Biochemist: Our target is 3-dehydroquinate dehydratase 2, and the binder is a 76-residue minibinder.
Target sequence: MKPLILVLNGPNLNMLGTREPAQYGHETLADLAQGCADTAHAHGLEIEFRQTNHEGELIDWIHAARGRCAGIVINPGAWTHTSVAIRDALVASELPVIEVHLSNVHKREPFRHLSFVSSIAVGVICGLGSHGYRMALSHFAELLQERAA
Starting binder, our first reference: SAKHILNFLVLPPQNDKGNLPALQADVEIDAPKDISKDELEDLAIEAAKERYKEVVGKYASLVDEAEIKVKLVSVN

Here is the predicted structure of the unmutated complex.
């Protein structure tokens, strides 16, 4: 049975491709989900791809991944810099986490330079657009091969 | 009977107003080895819709099944 990876997206990512194309291009959230699905399938993974503007809902989804998913790819959006609650939920899931960002947050405002997630993540990928999600999925495929051996 | 494994993708509708998930996954169909391709695909689409509704959770009854667009990506 193929491992299931939960791909989570925080606030405002529902607007991807409809605003600020100079910063984020024209790729929509659906385009991002399609690319993630194709990459996961090519690597023998399943994915469940979700986005919310409600912090509690994201936390509930993280909780529901425990014992069901093999790992989490998360772009927490603005909650990267503010949410101990999401950090604690990710720890409680007992799942490996890869943090992703579409933009290079280190080139932006100083308040974006701190992440509450990075210290509990397997790794952080930022500034590479949608490729960062696909790289995270490829890395999960490698990590999970050790369990199948 | 035999086990048939098909991969599927469901994306939310383009004008989706909610936080419906995208799901890429396998379904397993127990059916005769010589089942027709058309019949196997019909069974797989129905199974994929059921799996998708489980993932949607408590709001699944509000999703019109005719609007769940299943794309079969591969046959194993």
């Amino acid at each position: 049975m193929k491992p299931l990876i939960l791909v989570l997206n925080g606030p405002n990512l529902n607007m991807l491709g409809t605003r600020e194309p100079a910063q984020y291009g024209h790729e929509t959230l659906a385009d991002l989900a399609q690319g993630c699905a194709d990459t996961a399938h090519a690597h023998g993974l399943e994915i469940e791809f979700r986005q919310t503007n409600h912090e509690g809902e994201l936390i509930d989804w993280i909780h529901a991944a425990r014992g069901r998913c093999a790992g989490i790819v998360i772009n927490p959006g603005a909650w990267t810099h503010t949410s101990v609650a999401i950090r604690d939920a990710l720890v409680a899931s007992e799942l490996p986490v890869i943090e992703v960002h579409l933009s290079n947050v280190h080139k932006r405002e100083p308040f974006r330079h701190l992440s509450f997630v990075s210290s509990i993540a397997v790794g952080v990928i930022c500034g590479l657009g949608s490729h960062g999600y696909r790289m995270a999925l490829s890395h999960f495929a490698e990590l999970l091969q050790e369990r199948a051996a | 009977s035999a086990k048939h494994i098909l991969n599927f993708l469901v994306l939310p509708p383009q004008n989706d107003k909610g936080n419906l998930p995208a799901l890429q996954a396998d379904v397993e169909i127990d059916a005769p080895k010589d089942i027709s391709k058309d019949e196997l695909e019909d069974l797989a689409i129905e199974a994929a819709k059921e799996r998708y509704k489980e993932v949607v959770g408590k709001y699944a009854s509000l999703v019109d099944e005719a609007e769940i667009k299943v794309k079969l990506v591969s046959v194993n």
The structures are computed models, and every effect on binding we discuss comes from a computed interface score, not from an experiment. Start with Q24F, in the binder's second strand. What does it do?

Structural biologist: The variant is expected to be a weaker binder, so the reference stays as it is. Q24 lies against the target's A37 and H41, its side chain hydrogen-bonds to the backbone of L45, and its own backbone pairs with I47. F24 keeps the backbone pairing and reaches A40 as well, but it cannot replace the side-chain hydrogen bond. That loss probably matters more than the added aromatic surface, though contacts made by the binder's N7, P21 and L23 also disappear.

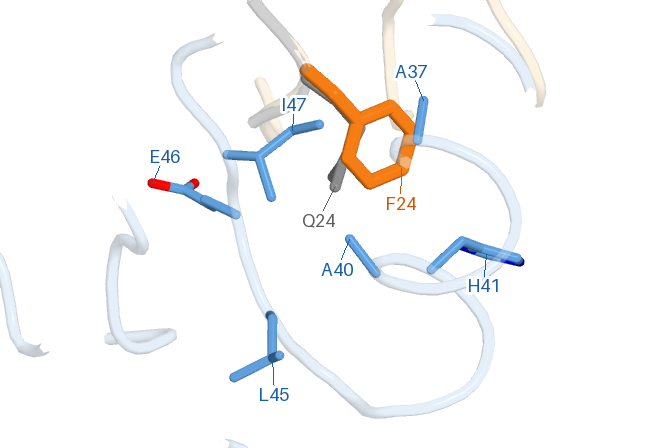
Close-up of Q24F with the target's A37, A40, H41, L45, E46 and I47; the old side chain is gray, the new one orange and the target's residues blue. The close-ups each come from a single predicted structure, whose polar contacts are dashed; some don't hold up in repeat predictions, and the text doesn't count them.

Biochemist: Next is R51M, on the first helix. What happens when that arginine becomes methionine?

Structural biologist: It is expected to reduce affinity by a large margin, and the change is dropped. R51 forms a salt bridge with the target's E46, whereas M51 has no steady contact with the target at all. Methionine is similarly long but uncharged, so the likely reason is that E46 loses a positively charged partner. A new contact between the binder's V73 and the target's H41 does not make up for it.

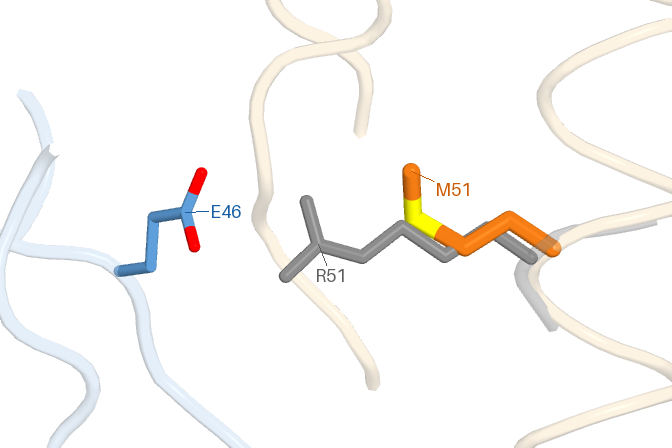
Close-up of R51M with the target's E46.

Biochemist: L9 is in the first strand, resting against the target's A37. How does L9Y fare?

Structural biologist: It comes out level with the reference, which we keep. Y9 still touches A37, extends to Q34, and gains a side-chain hydrogen bond to the backbone of Q34. On paper that is a richer set of contacts, yet the predicted affinity hardly moves. Perhaps the larger aromatic ring gives up about as much as it gains.

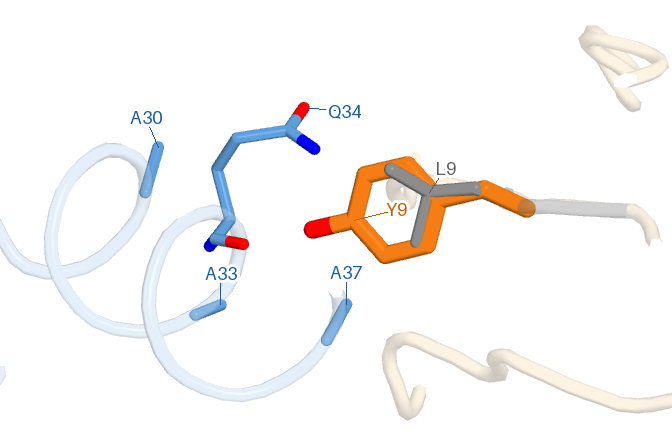
Close-up of L9Y with the target's A30, A33, Q34 and A37.

Biochemist: And L9I, at the same position?

Structural biologist: Again there is no real difference by the score, and L9 remains. I9 sits against A37 as leucine does and also meets Q34. The two side chains are equally greasy and nearly the same size, so a similar result is unsurprising.

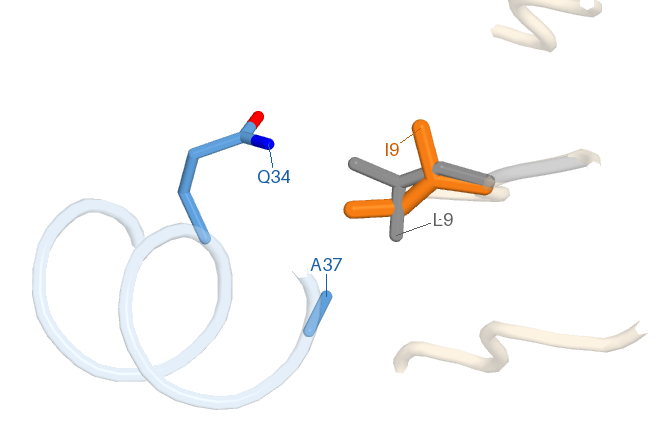
Close-up of L9I with the target's Q34 and A37.

Biochemist: Now A25V, in the second strand, where the alanine lies against the target's E46.

Structural biologist: This variant is far inferior by the score, so alanine stays. The model no longer places the binder reliably on the target, which leaves no trustworthy contacts to compare. Valine is bulkier than alanine, and the extra size may be poorly tolerated here, but the contacts cannot confirm that.

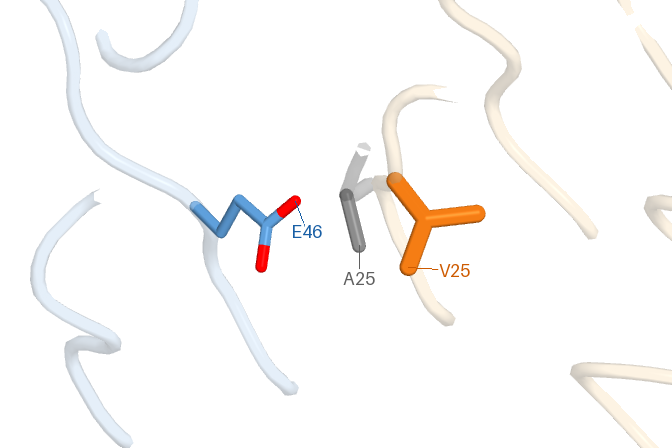
Close-up of A25V with the target's E46.

Biochemist: V56T is on the first helix, at a residue with no steady contact to the target. What does threonine do there?

Structural biologist: It is expected to make a stronger binder, and T56 is carried into the reference. The new side chain only grazes the target's R50, so its direct contact explains little. Elsewhere the picture is mixed: K58 now forms a salt bridge with the target's E57, and Q14 hydrogen-bonds to the backbone of the target's N14, but P21 loses its contact with R50, and the salt bridge from R51 to E46 is absent. A polar side chain may simply suit the surroundings of R50 better.

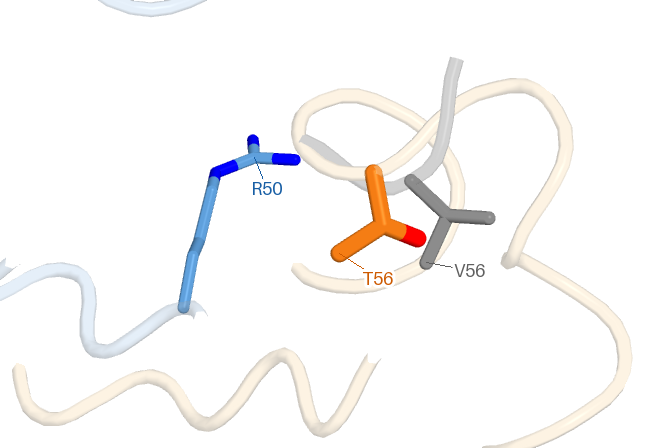
Close-up of V56T with the target's R50.

Biochemist: With T56 in place, consider K71R in the third strand. The lysine has no steady contact with the target.

Structural biologist: Predicted binding is essentially unchanged, and K71 is retained. R71 does find partners, a salt bridge with the target's D38 and contact with H41, and the salt bridge between R51 and E46 reappears. None of this registers as a gain. Both side chains carry a positive charge, which may be why the exchange is neutral.

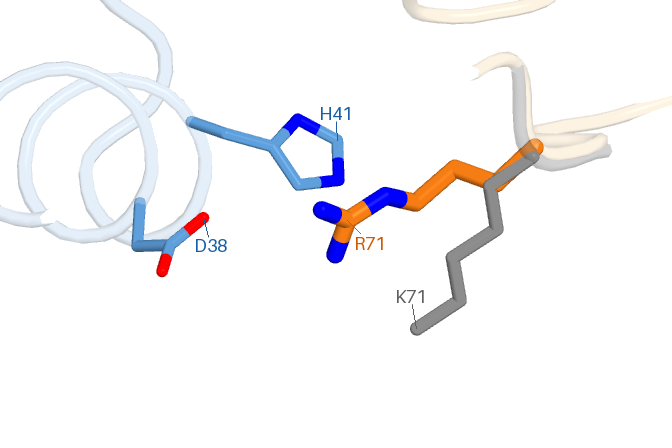
Close-up of K71R with the target's D38 and H41.

Biochemist: P21I is in the second strand. In the current reference, P21 makes only slight contact with the target's F49 and R50.

Structural biologist: The change is expected to enhance affinity, and I21 joins the reference. Isoleucine settles against R50 and W61, the latter a large aromatic residue that proline did not reach. That broader nonpolar contact is a plausible reason for the gain. The neighboring L20 also pairs through its backbone with Q51, and R51 regains its salt bridge with E46, so the side chain may not deserve all the credit.

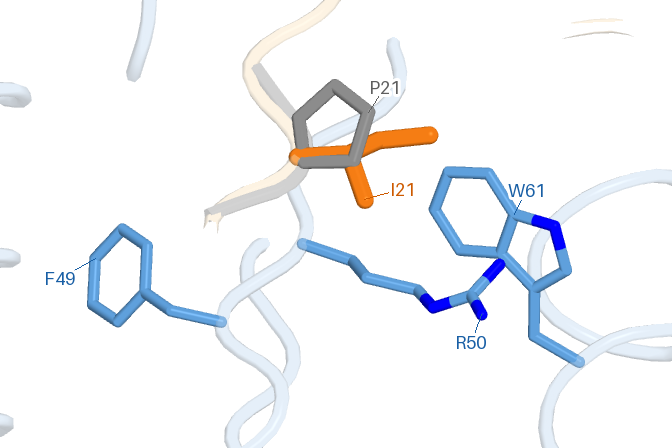
Close-up of P21I with the target's F49, R50 and W61.

Biochemist: N19E is in the loop just before that strand. N19 hydrogen-bonds to the target's E57.

Structural biologist: This variant is superior by the score, and E19 is adopted. The side chain lets go of E57 and instead hydrogen-bonds to T52 and rests against it. At the same time, Q24 gains a hydrogen bond to the backbone of A37, and Y59 comes up against W61. An acidic group appears to suit this spot better than a neutral amide, although the contacts show no positively charged partner for it.

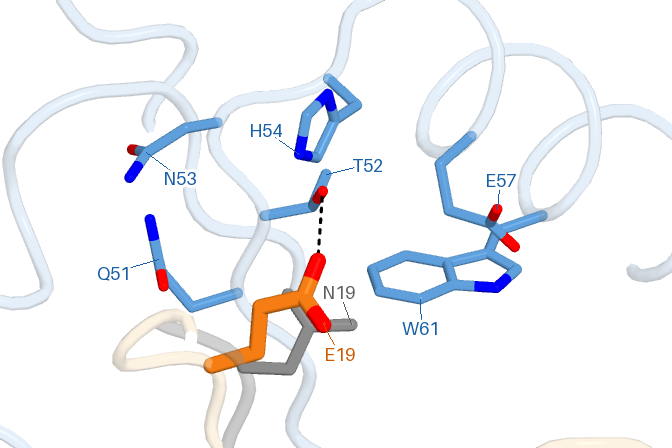
Close-up of N19E with the target's Q51, T52, N53, H54, E57 and W61.

Biochemist: Back to position 9 in this updated reference, with L9N.

Structural biologist: It is predicted to bind about as well as the reference, so leucine stays. N9 gives up the nonpolar contact with A37 and hydrogen-bonds to Q34 instead. One kind of contact seems to stand in for the other, which suggests this position is not demanding about polarity.

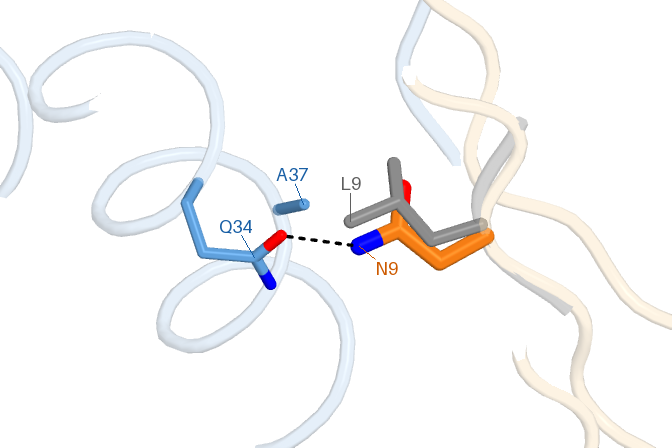
Close-up of L9N with the target's Q34 and A37.

Biochemist: What about E19D, which shortens the acidic side chain in the loop?

Structural biologist: The score barely separates the two, and E19 is kept. D19 has no steady contact with the target, so both the hydrogen bond to T52 and the contact beside it are gone. Since that loss costs nothing noticeable, the shared negative charge may matter more here than the T52 contact itself.

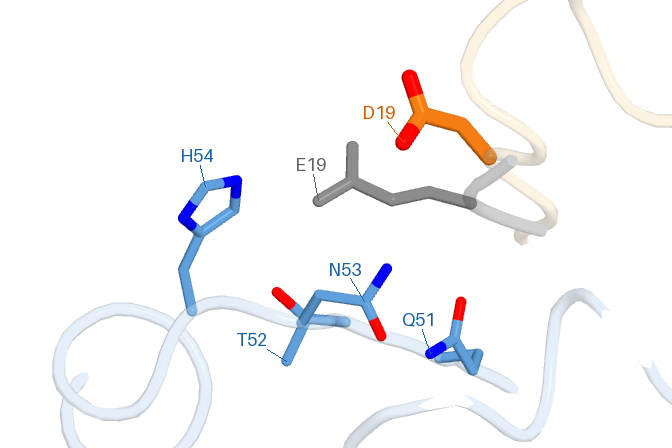
Close-up of E19D with the target's Q51, T52, N53 and H54.

Biochemist: A22D puts an acid in the second strand, where the alanine's backbone pairs with the target's F49.

Structural biologist: The variant is expected to be a much weaker binder, and A22 stays. The backbone pairing with F49 survives, so its loss cannot be the cause. More likely, a larger, charged side chain fits badly where a small nonpolar one was. The binder's E19 also shifts from T52 toward E57, bringing two negative charges close together.

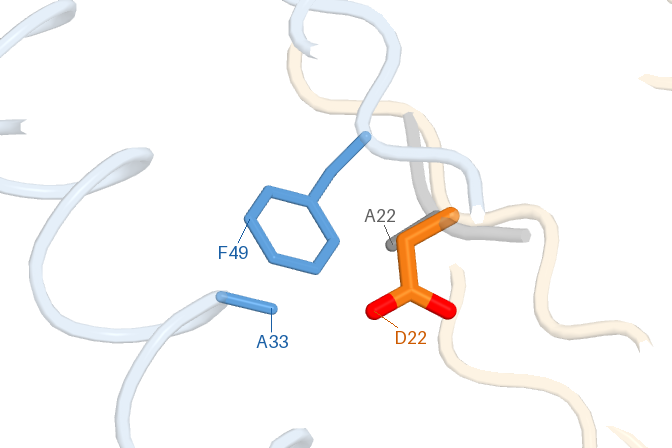
Close-up of A22D with the target's A33 and F49.

Biochemist: V73S is in the third strand, near the target's H41.

Structural biologist: Predicted affinity stays where it was, and so does V73. Valine and serine alike make only light contact with H41. With so little at stake at this position, swapping a nonpolar side chain for a small polar one has little to disturb.

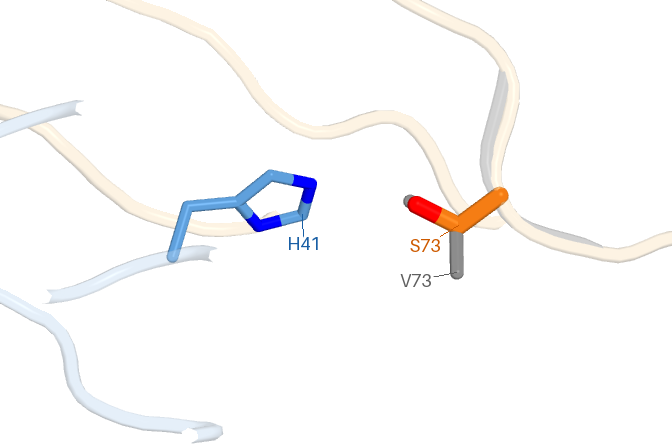
Close-up of V73S with the target's H41.

Biochemist: L23V is in the second strand, where leucine lightly touches the target's I47 and E48.

Structural biologist: It is neither better nor worse by any meaningful margin, and the reference keeps L23. V23 makes the same light contacts with the same two residues. The trimmed side chain is still nonpolar, which probably explains the even result.

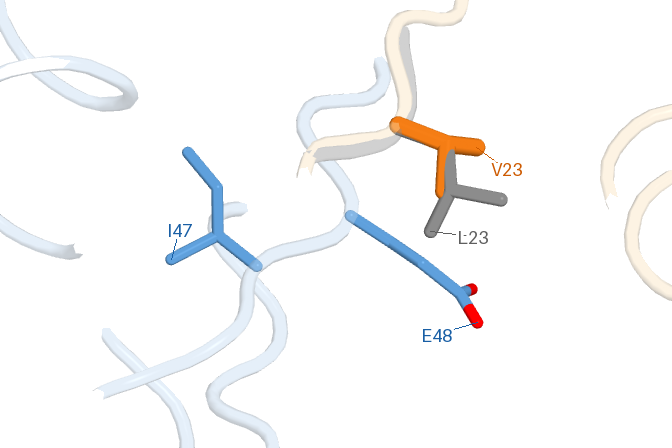
Close-up of L23V with the target's I47 and E48.

Biochemist: Y59A removes a tyrosine from the loop after the first helix. What follows?

Structural biologist: It is expected to reduce affinity, so Y59 remains. The tyrosine hydrogen-bonds to the target's E57 and lies against both E57 and W61, while A59 has no steady contact. Losing the aromatic ring and its hydroxyl together is the likely cause. E19 also drops its hydrogen bond to T52 and ends up near the like-charged E57.

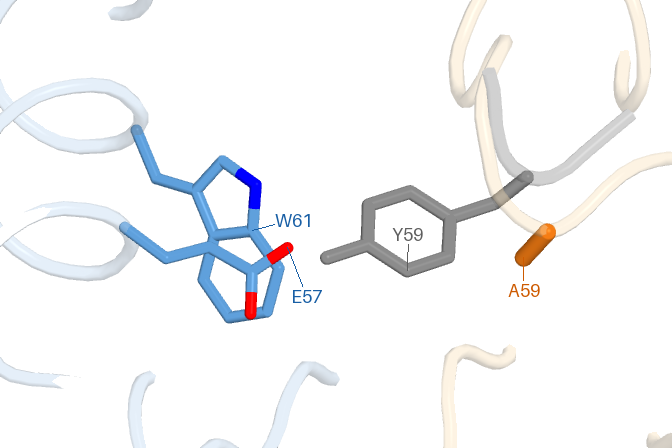
Close-up of Y59A with the target's E57 and W61.

Biochemist: Position 23 again, this time as L23E.

Structural biologist: This one is inferior by the score, and leucine is kept. E23 sits close to the target's E48, and repulsion between the two negative charges is the simplest explanation. The contacts between E19 and T52 vanish too.

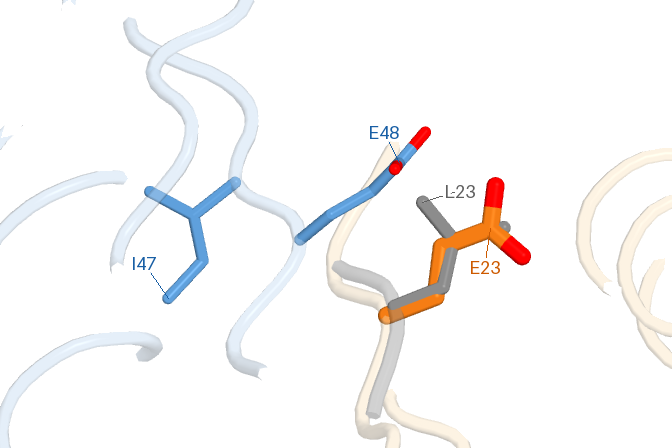
Close-up of L23E with the target's I47 and E48.

Biochemist: Q14R is in the loop between the first two strands. Q14 hydrogen-bonds to the backbone of the target's N14 and rests against L29.

Structural biologist: The variant is expected to bind less well, and Q14 is retained. R14 keeps the hydrogen bond to N14 and adds one to Q51, but it leaves L29. Nearby, L20 loses contact with A30, and Q24 loses both its hydrogen bond to A37 and its contact with H41. The longer, charged side chain may be disturbing its neighbors, at a cost its new contacts do not repay.

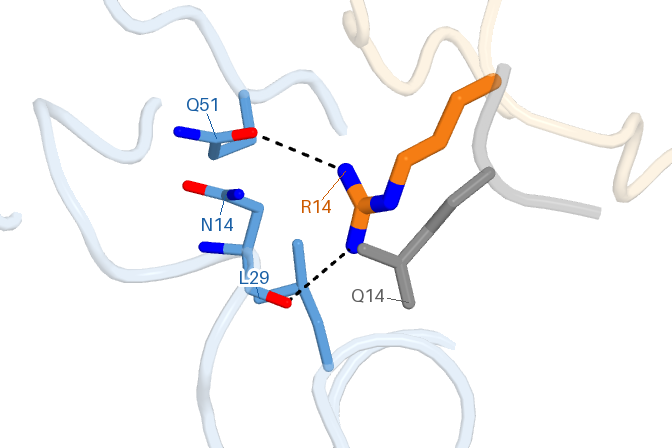
Close-up of Q14R with the target's N14, L29 and Q51.

Biochemist: Which design stands as the best, then?

Structural biologist: The reference carrying V56T, P21I and N19E. It is predicted to be a far stronger binder than the starting design, and its modelled interface is confident.
Best design: SAKHILNFLVLPPQNDKGELIALQADVEIDAPKDISKDELEDLAIEAAKERYKEVTGKYASLVDEAEIKVKLVSVN

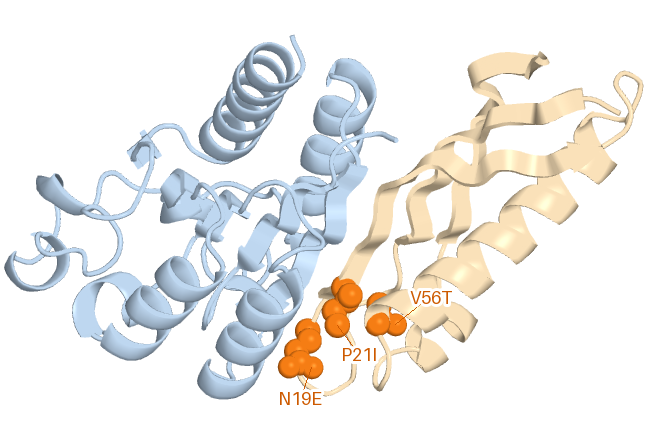
The whole final complex, with the target in pale blue, the binder in pale orange and the side chains that differ from the start as orange spheres.

Biochemist: So what does this target want from a binder?

Structural biologist: The predictions favor a second strand that pairs along the target's edge from I47 to Q51, with side chains chosen position by position. At 24, they favor glutamine, which can hydrogen-bond to the target's backbone, over phenylalanine. At 22 and 25, small alanines look best: an acid at 22 and the bulkier valine at 25 both do serious predicted harm. Position 23 accepts leucine or valine but not an acid facing E48. At 21, isoleucine against R50 and W61 is favored over proline.

Around that strand, an arginine at 51 suits the acidic E46, although the modelled salt bridge comes and goes between variants, so its exact worth is uncertain. Y59 is worth keeping for E57 and W61, and Q14 is preferred to arginine. An acid at 19 is favored, whether glutamate or aspartate. Threonine at 56 helps for reasons the contacts leave unclear.

Positions 9, 71 and 73 tolerate the changes tried, so they offer freedom rather than obvious gains. The main things to avoid are negative charge beside E48, loss of the positive charge near E46, and bulk or charge in place of the strand's small alanines. A longer list of contacts is not a reliable guide either, as Q14R and L9Y both show.